Side-chain swaps in a minibinder against an FeS-binding protein

The starting design is a 92-residue minibinder aimed at an FeS-binding protein from Actinomycetota, whose sequence here may be just one domain.

Target: MHAHVEGAHPVASIRVRLTFPEDLVREPIVHRLSTEHDVVCNIRRADVRDRTGWVILEISGDADHLVDVRRWLEDTGVRVDDLEPYLL

Starting design: DKVYSDTFYFAALIITIEKKGKDVKVTIKLGDKEVVFDFKGDKKLTSSDGTLSAEATILSISKDSVELKADIKYIVNGEPNDSEINFYRNWN

Structure prediction before any mutation:
């Protein structure tokens, strides 16, 4: 009997700056995040250079899943900095 | 003149920058929508395709480099989005 099992988790948002080292600046990491990891990404600002880049993302999805998504991002080698969300 | 081309993936946006001599072409795709900017001496161009609209600005250009800004307005999952993306490409 599974009467107390919740089928959904709260939807949450995090705002992060991702900084890409040279070997990742041309990799489609944000695209993979948005297509493979069941989140919605809103790109606020980005700056792409030859040997580095950064993007400010708002990532929305299931609250528990966002923890796994953050871990996935860090495992790719990007730098992840938490930003204060605008009154989320 | 050498032809330079780079493509960038920003979530659902696909942005291609092509350069041949002083000419720069920027293509922004979102699903089946597309805007194209052909810079042939121009510094700022605007274009739209339905709910996808953008303003692209050449900030600097040289023999083998370009710096530009794209200000993009679009809809994803029913939500309006504004993205400001700066590119500096140096193929030297």

All structures and binding outcomes here come from computation, and none has been measured.

The binder's eighth strand runs alongside a target strand, with binder E84, N86 and Y88 making backbone hydrogen bonds along target R44, A46 and V48. From the binder's first strand, F8 and F10 rest against target V48, with F10 also reaching I43 and A46, while Y9 lies against target P28 and H31. Binder D6, E67 and R89 form salt bridges with target R26, R49 and D50, respectively. Each candidate is built from the running best and compared with it.

Problem: What does the swap D82Q do?

Solution: Predicted binding is about the same, and the start remains the running best. Aspartate and glutamine both only graze target I43 and R44, so the charge here seems to matter little.

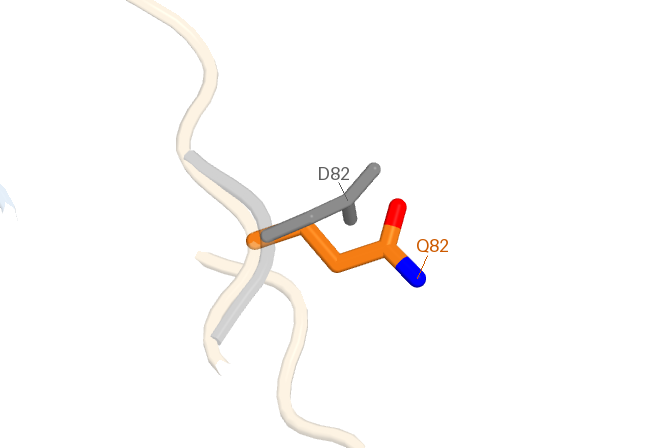
Binder swap D82Q, with no target residue near enough to draw; close-ups show old side chains in gray, new ones in orange and target residues in blue. Dashes in these pictures mark polar contacts in a single prediction; only those that persist from model to model count as bonds in the text.

Problem: How do A11Y and N90K fare together?

Solution: The candidate is a poorer predicted binder and is dropped. Both positions keep their backbone hydrogen bonds, to target H31 and D50, and the loop tyrosine adds contacts with target S34, C41 and I43. The added contacts do not explain the decline, and neither swap can be singled out.

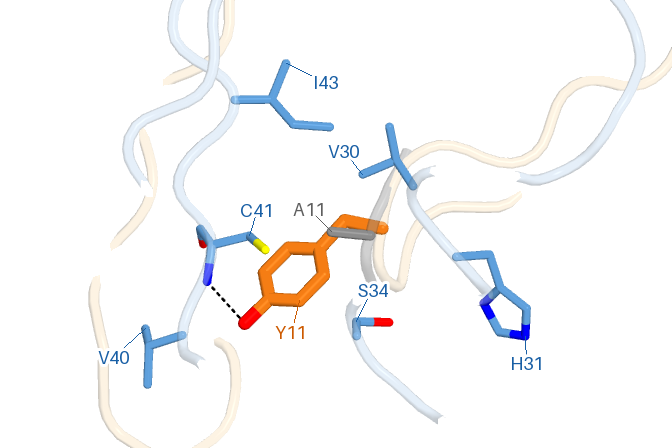
Binder A11Y with target V30, H31, S34, V40, C41 and I43.

Problem: What follows from D82S with I85H?

Solution: The pair is predicted to destabilize the complex and is set aside. Histidine still rests on target A46, but despite new contacts elsewhere, binder S83 loses its hydrogen bond to the target I43 backbone. A polar ring may suit the nonpolar A46 less well than isoleucine does.

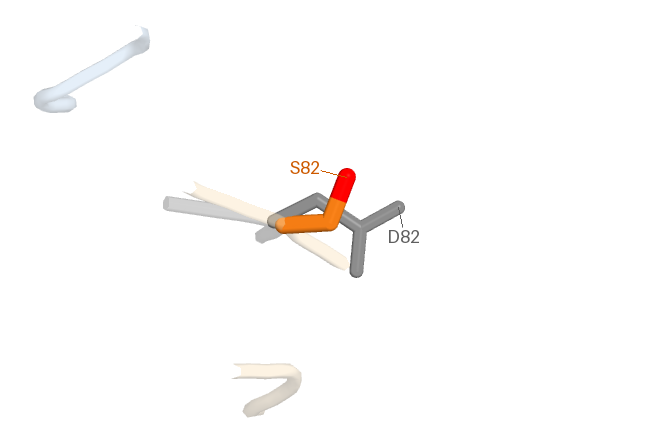
Binder D82S, with no target residue close enough to show.

Problem: Does D82E change the prediction?

Solution: It comes out about level and is not kept. The longer acid, like aspartate, merely brushes target N42, I43 and R44, forming no salt bridge.

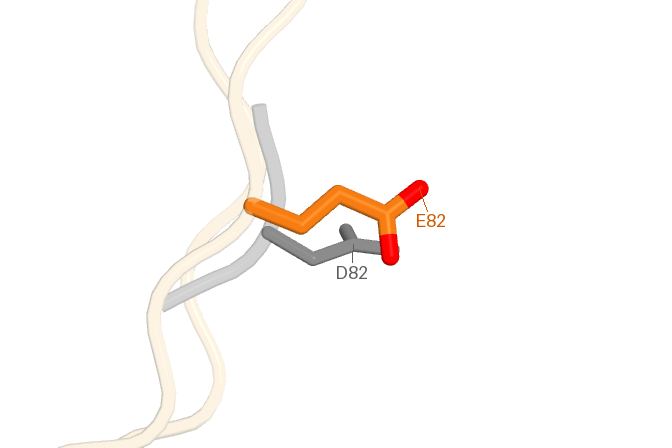
Binder D82E, with no target residue within drawing range.

Problem: What happens with N81Y?

Solution: Predicted binding hardly moves, so N81 stays. Tyrosine lies against target N42 but gives up asparagine's hydrogen bond to it. Either that bond is worth little or the ring makes up for it.

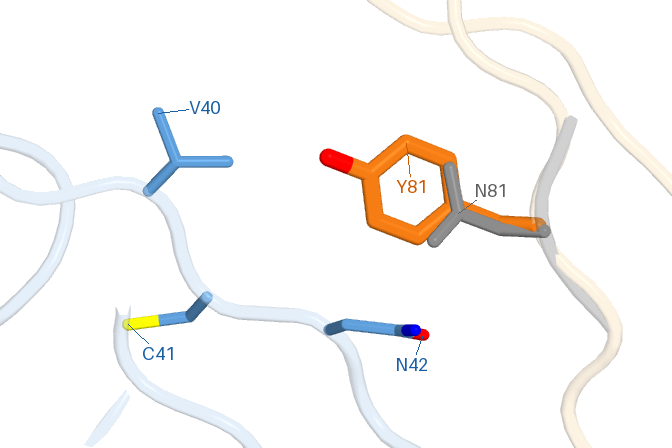
Binder N81Y beside target V40, C41 and N42.

Problem: How does Y88H compare?

Solution: The prediction is essentially unchanged, and Y88 stays. Histidine preserves the backbone pairing with target V48 and gains a hydrogen bond to target D47. Packing against target D50 goes, as does binder E67's salt bridge to target R49, so gains and losses may cancel.

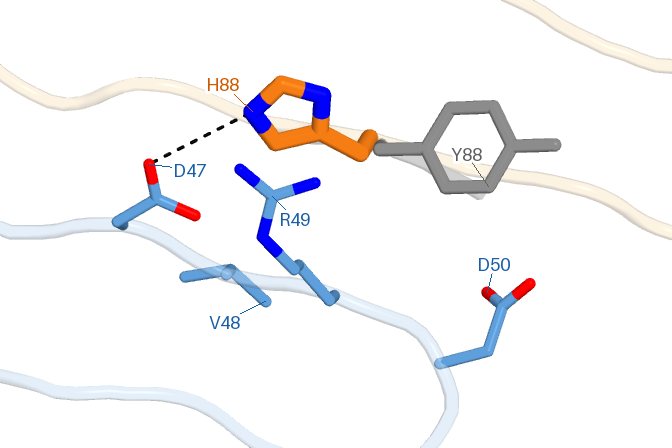
Binder Y88H with target D47, V48, R49 and D50.

Problem: What do S83D and N90D do together?

Solution: They come out far behind in the prediction and are discarded. Serine had hydrogen-bonded to the target I43 backbone, and position 90's backbone to target D50. The candidate cannot be placed reliably on the target, so any reason is tentative: aspartate might be unable to replace serine as a hydrogen-bond donor, or might be repelled by D50.

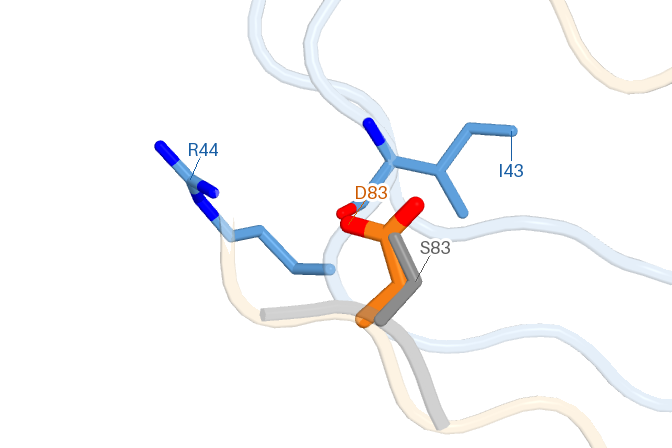
Binder S83D near target I43 and R44.

Problem: What is the effect of F8M with R89H?

Solution: This is a much poorer predicted binder, and neither swap is kept. Methionine makes no consistent target contact where phenylalanine covered target V48. Histidine loses arginine's salt bridge to target D50 and its hydrogen bond to the target R49 backbone. Either loss could matter, and easing the like-charge encounter with target R26 apparently does not compensate.

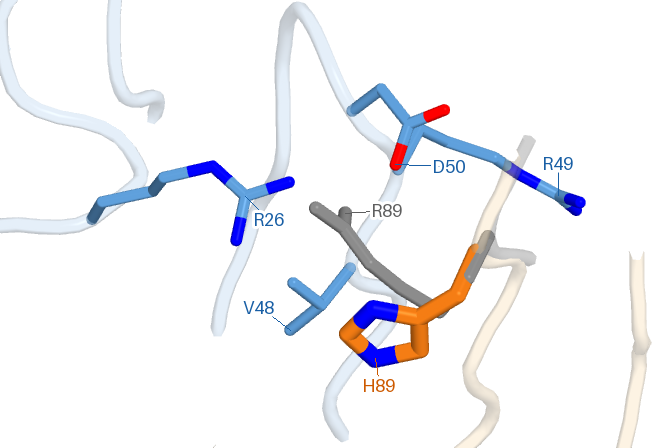
Binder R89H with target R26, V48, R49 and D50.

Problem: How do E84V and N86I fare?

Solution: The candidate roughly ties in the prediction and is not adopted. Backbone pairing with target R44, A46 and V48 survives, valine rests on target R45, and binder F87 slips off target V48. Both new residues suit strands, and these positions probably contribute mainly through their backbones.

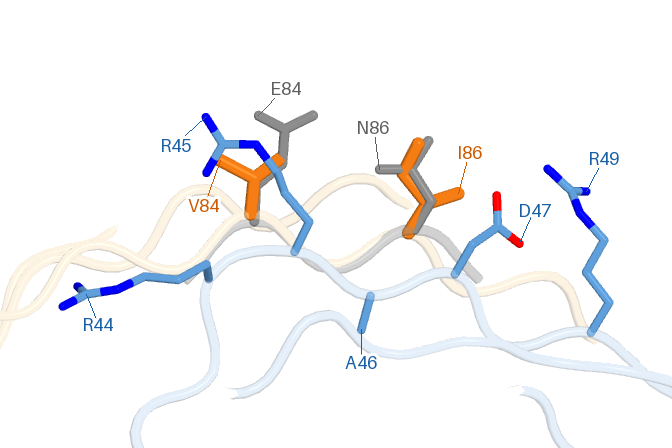
Binder N86I and E84V with target R44, R45, A46, D47 and R49.

Problem: What does Y88Q bring?

Solution: Predicted binding holds about steady, and the start is still the running best. Glutamine keeps the pairing with target V48 and the contact with target R49. Like histidine, it loses the packing on target D50 and binder E67's salt bridge, suggesting neither is essential.

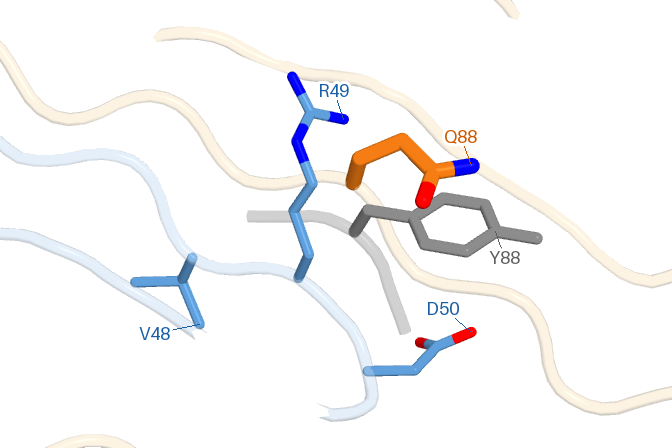
Binder Y88Q beside target V48, R49 and D50.

Problem: What comes of E84R with I85H?

Solution: The prediction puts this pair behind, so it is dropped. Arginine brings positive charge close to target R45, and binder R89 loses its salt bridge to target D50. As in the earlier I85H candidate, histidine stays on target A46 while binder S83 loses its hydrogen bond. That repetition casts suspicion on I85H, though it is never tested alone.

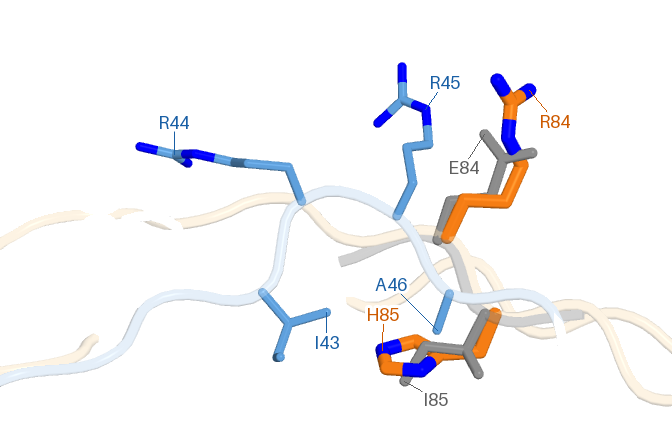
Binder E84R and I85H with target I43, R44, R45 and A46.

Problem: How does Y9W with F87V turn out?

Solution: It is a better predicted binder and becomes the running best, carrying both swaps forward. Tryptophan meets target P28 and H31 as tyrosine did, valine largely withdraws from target V48, and binder R89 now rests against target R26. The broader ring may cover that patch better, but the credit cannot be divided between the swaps.

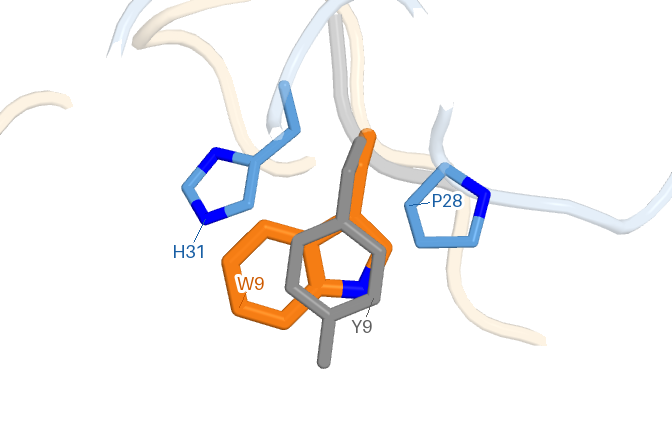
Binder Y9W against target P28 and H31.

Problem: What does N81F do?

Solution: It is predicted to stabilize the complex and joins the running best. Phenylalanine gives up the hydrogen bond to target N42 but lies against both N42 and V40. Covering the nonpolar valine plausibly supplies the gain, since the earlier tyrosine did not pack there.

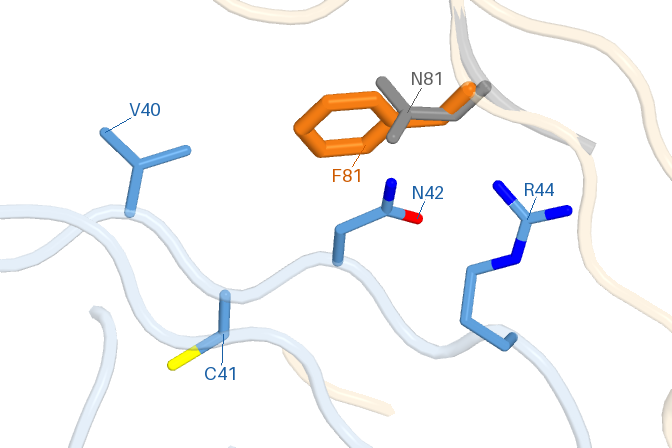
Binder N81F with target V40, C41, N42 and R44.

Problem: And what about F81Y?

Solution: Tyrosine comes out behind in the prediction, so F81 stays. The ring keeps its contact with target N42 but loses V40. Its added hydroxyl may favor a position away from the valine, which also fits N81Y bringing no gain.

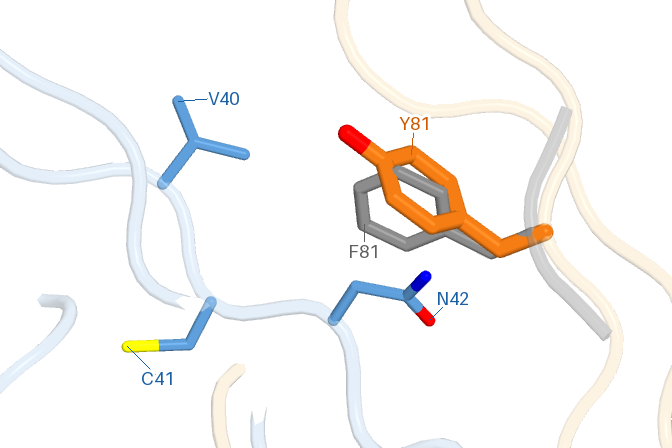
Binder F81Y beside target V40, C41 and N42.

Problem: What happens when F10S accompanies A11Y?

Solution: The pair is predicted to destabilize the complex greatly and is rejected. Serine retains only target I43 from the nonpolar patch phenylalanine covered, abandoning A46 and V48. Tyrosine loses position 11's backbone bond to target H31, and binder D6 loses its salt bridge to target R26. Both the hollow at 10 and the bulk at 11 could contribute.

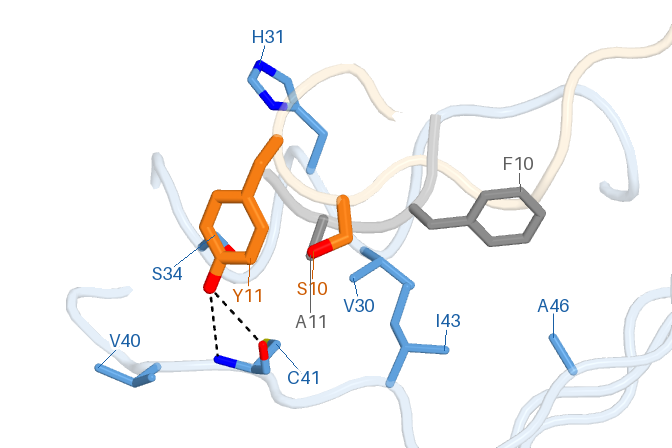
Binder F10S and A11Y with target V30, H31, S34, V40, C41, I43 and A46.

Problem: Does N77V make a difference?

Solution: The predicted result is much the same, and N77 stays. Either side chain at this loop position only skims target V40, probably too lightly for a nonpolar one to help.

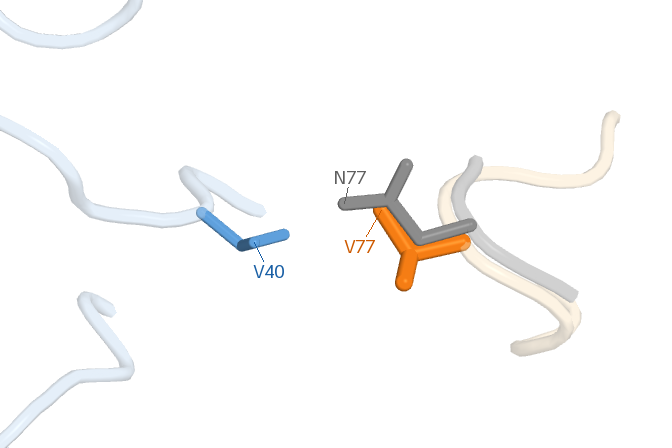
Binder N77V near target V40.

Problem: How does E84Q compare?

Solution: It finishes about even in the prediction and is not kept. In the running best, glutamate forms a salt bridge with target R45. Glutamine substitutes a hydrogen bond and preserves the backbone pairing, so the negative charge appears optional.

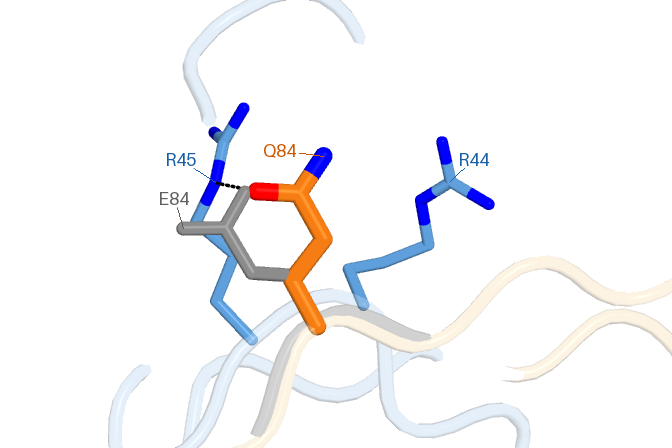
Binder E84Q with target R44 and R45.

Problem: What is the result of A11I?

Solution: The candidate falls far behind in the prediction, and A11 stays. Alanine fits against target I43 while its backbone bonds to target H31. Isoleucine reaches target V30, S34 and C41 as well, but that bond disappears, and binder D6, W9 and F81 lose contacts with target R26, H31 and V40, respectively. The extra bulk probably shifts the binder out of place, consistent with both A11Y candidates also trailing.

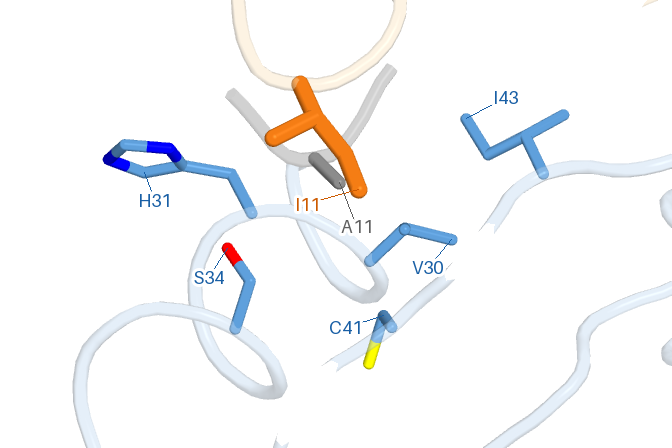
Binder A11I among target V30, H31, S34, C41 and I43.

The best design overall carries Y9W, F87V and N81F. It is a far better predicted binder than the start, with a confidently modelled interface.

Final design: DKVYSDTFWFAALIITIEKKGKDVKVTIKLGDKEVVFDFKGDKKLTSSDGTLSAEATILSISKDSVELKADIKYIVNGEPFDSEINVYRNWN

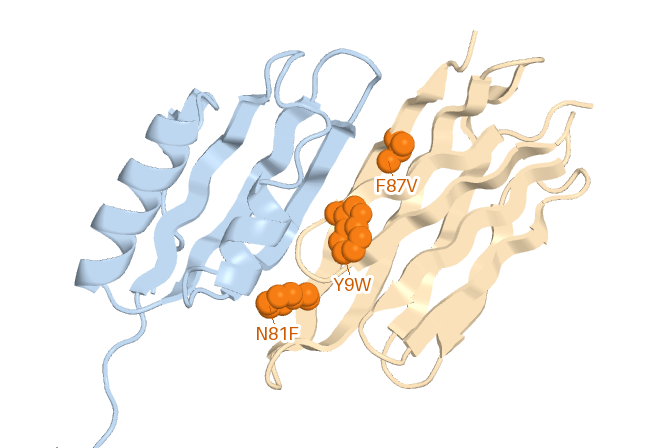
The whole final complex, with the target pale blue, the binder pale orange and side chains that differ from the start as orange spheres.

Against this target, the predictions favor a binder strand paired along target R44 to V48, with aromatic side chains covering the surface nearby. Backbone bonds from binder positions 84, 86 and 88 carry the pairing and tolerate several side chains, while the swaps tried alone at 77 and 82 change little. Phenylalanine is favored at 81, over target V40, and a small alanine at 11, beside target H31 and I43.

Evidence from paired swaps is less certain, but supports W9 on target H31 together with V87, and keeping binder F8, F10 and I85 over the target's nonpolar I43, A46 and V48 patch. It also supports S83 for its hydrogen bond and R89 opposite target D50. The predictions discourage bulk at 11 and tyrosine in place of F81, along with the combinations that put histidine at 85, arginine beside target R45, or aspartates at 83 and 90.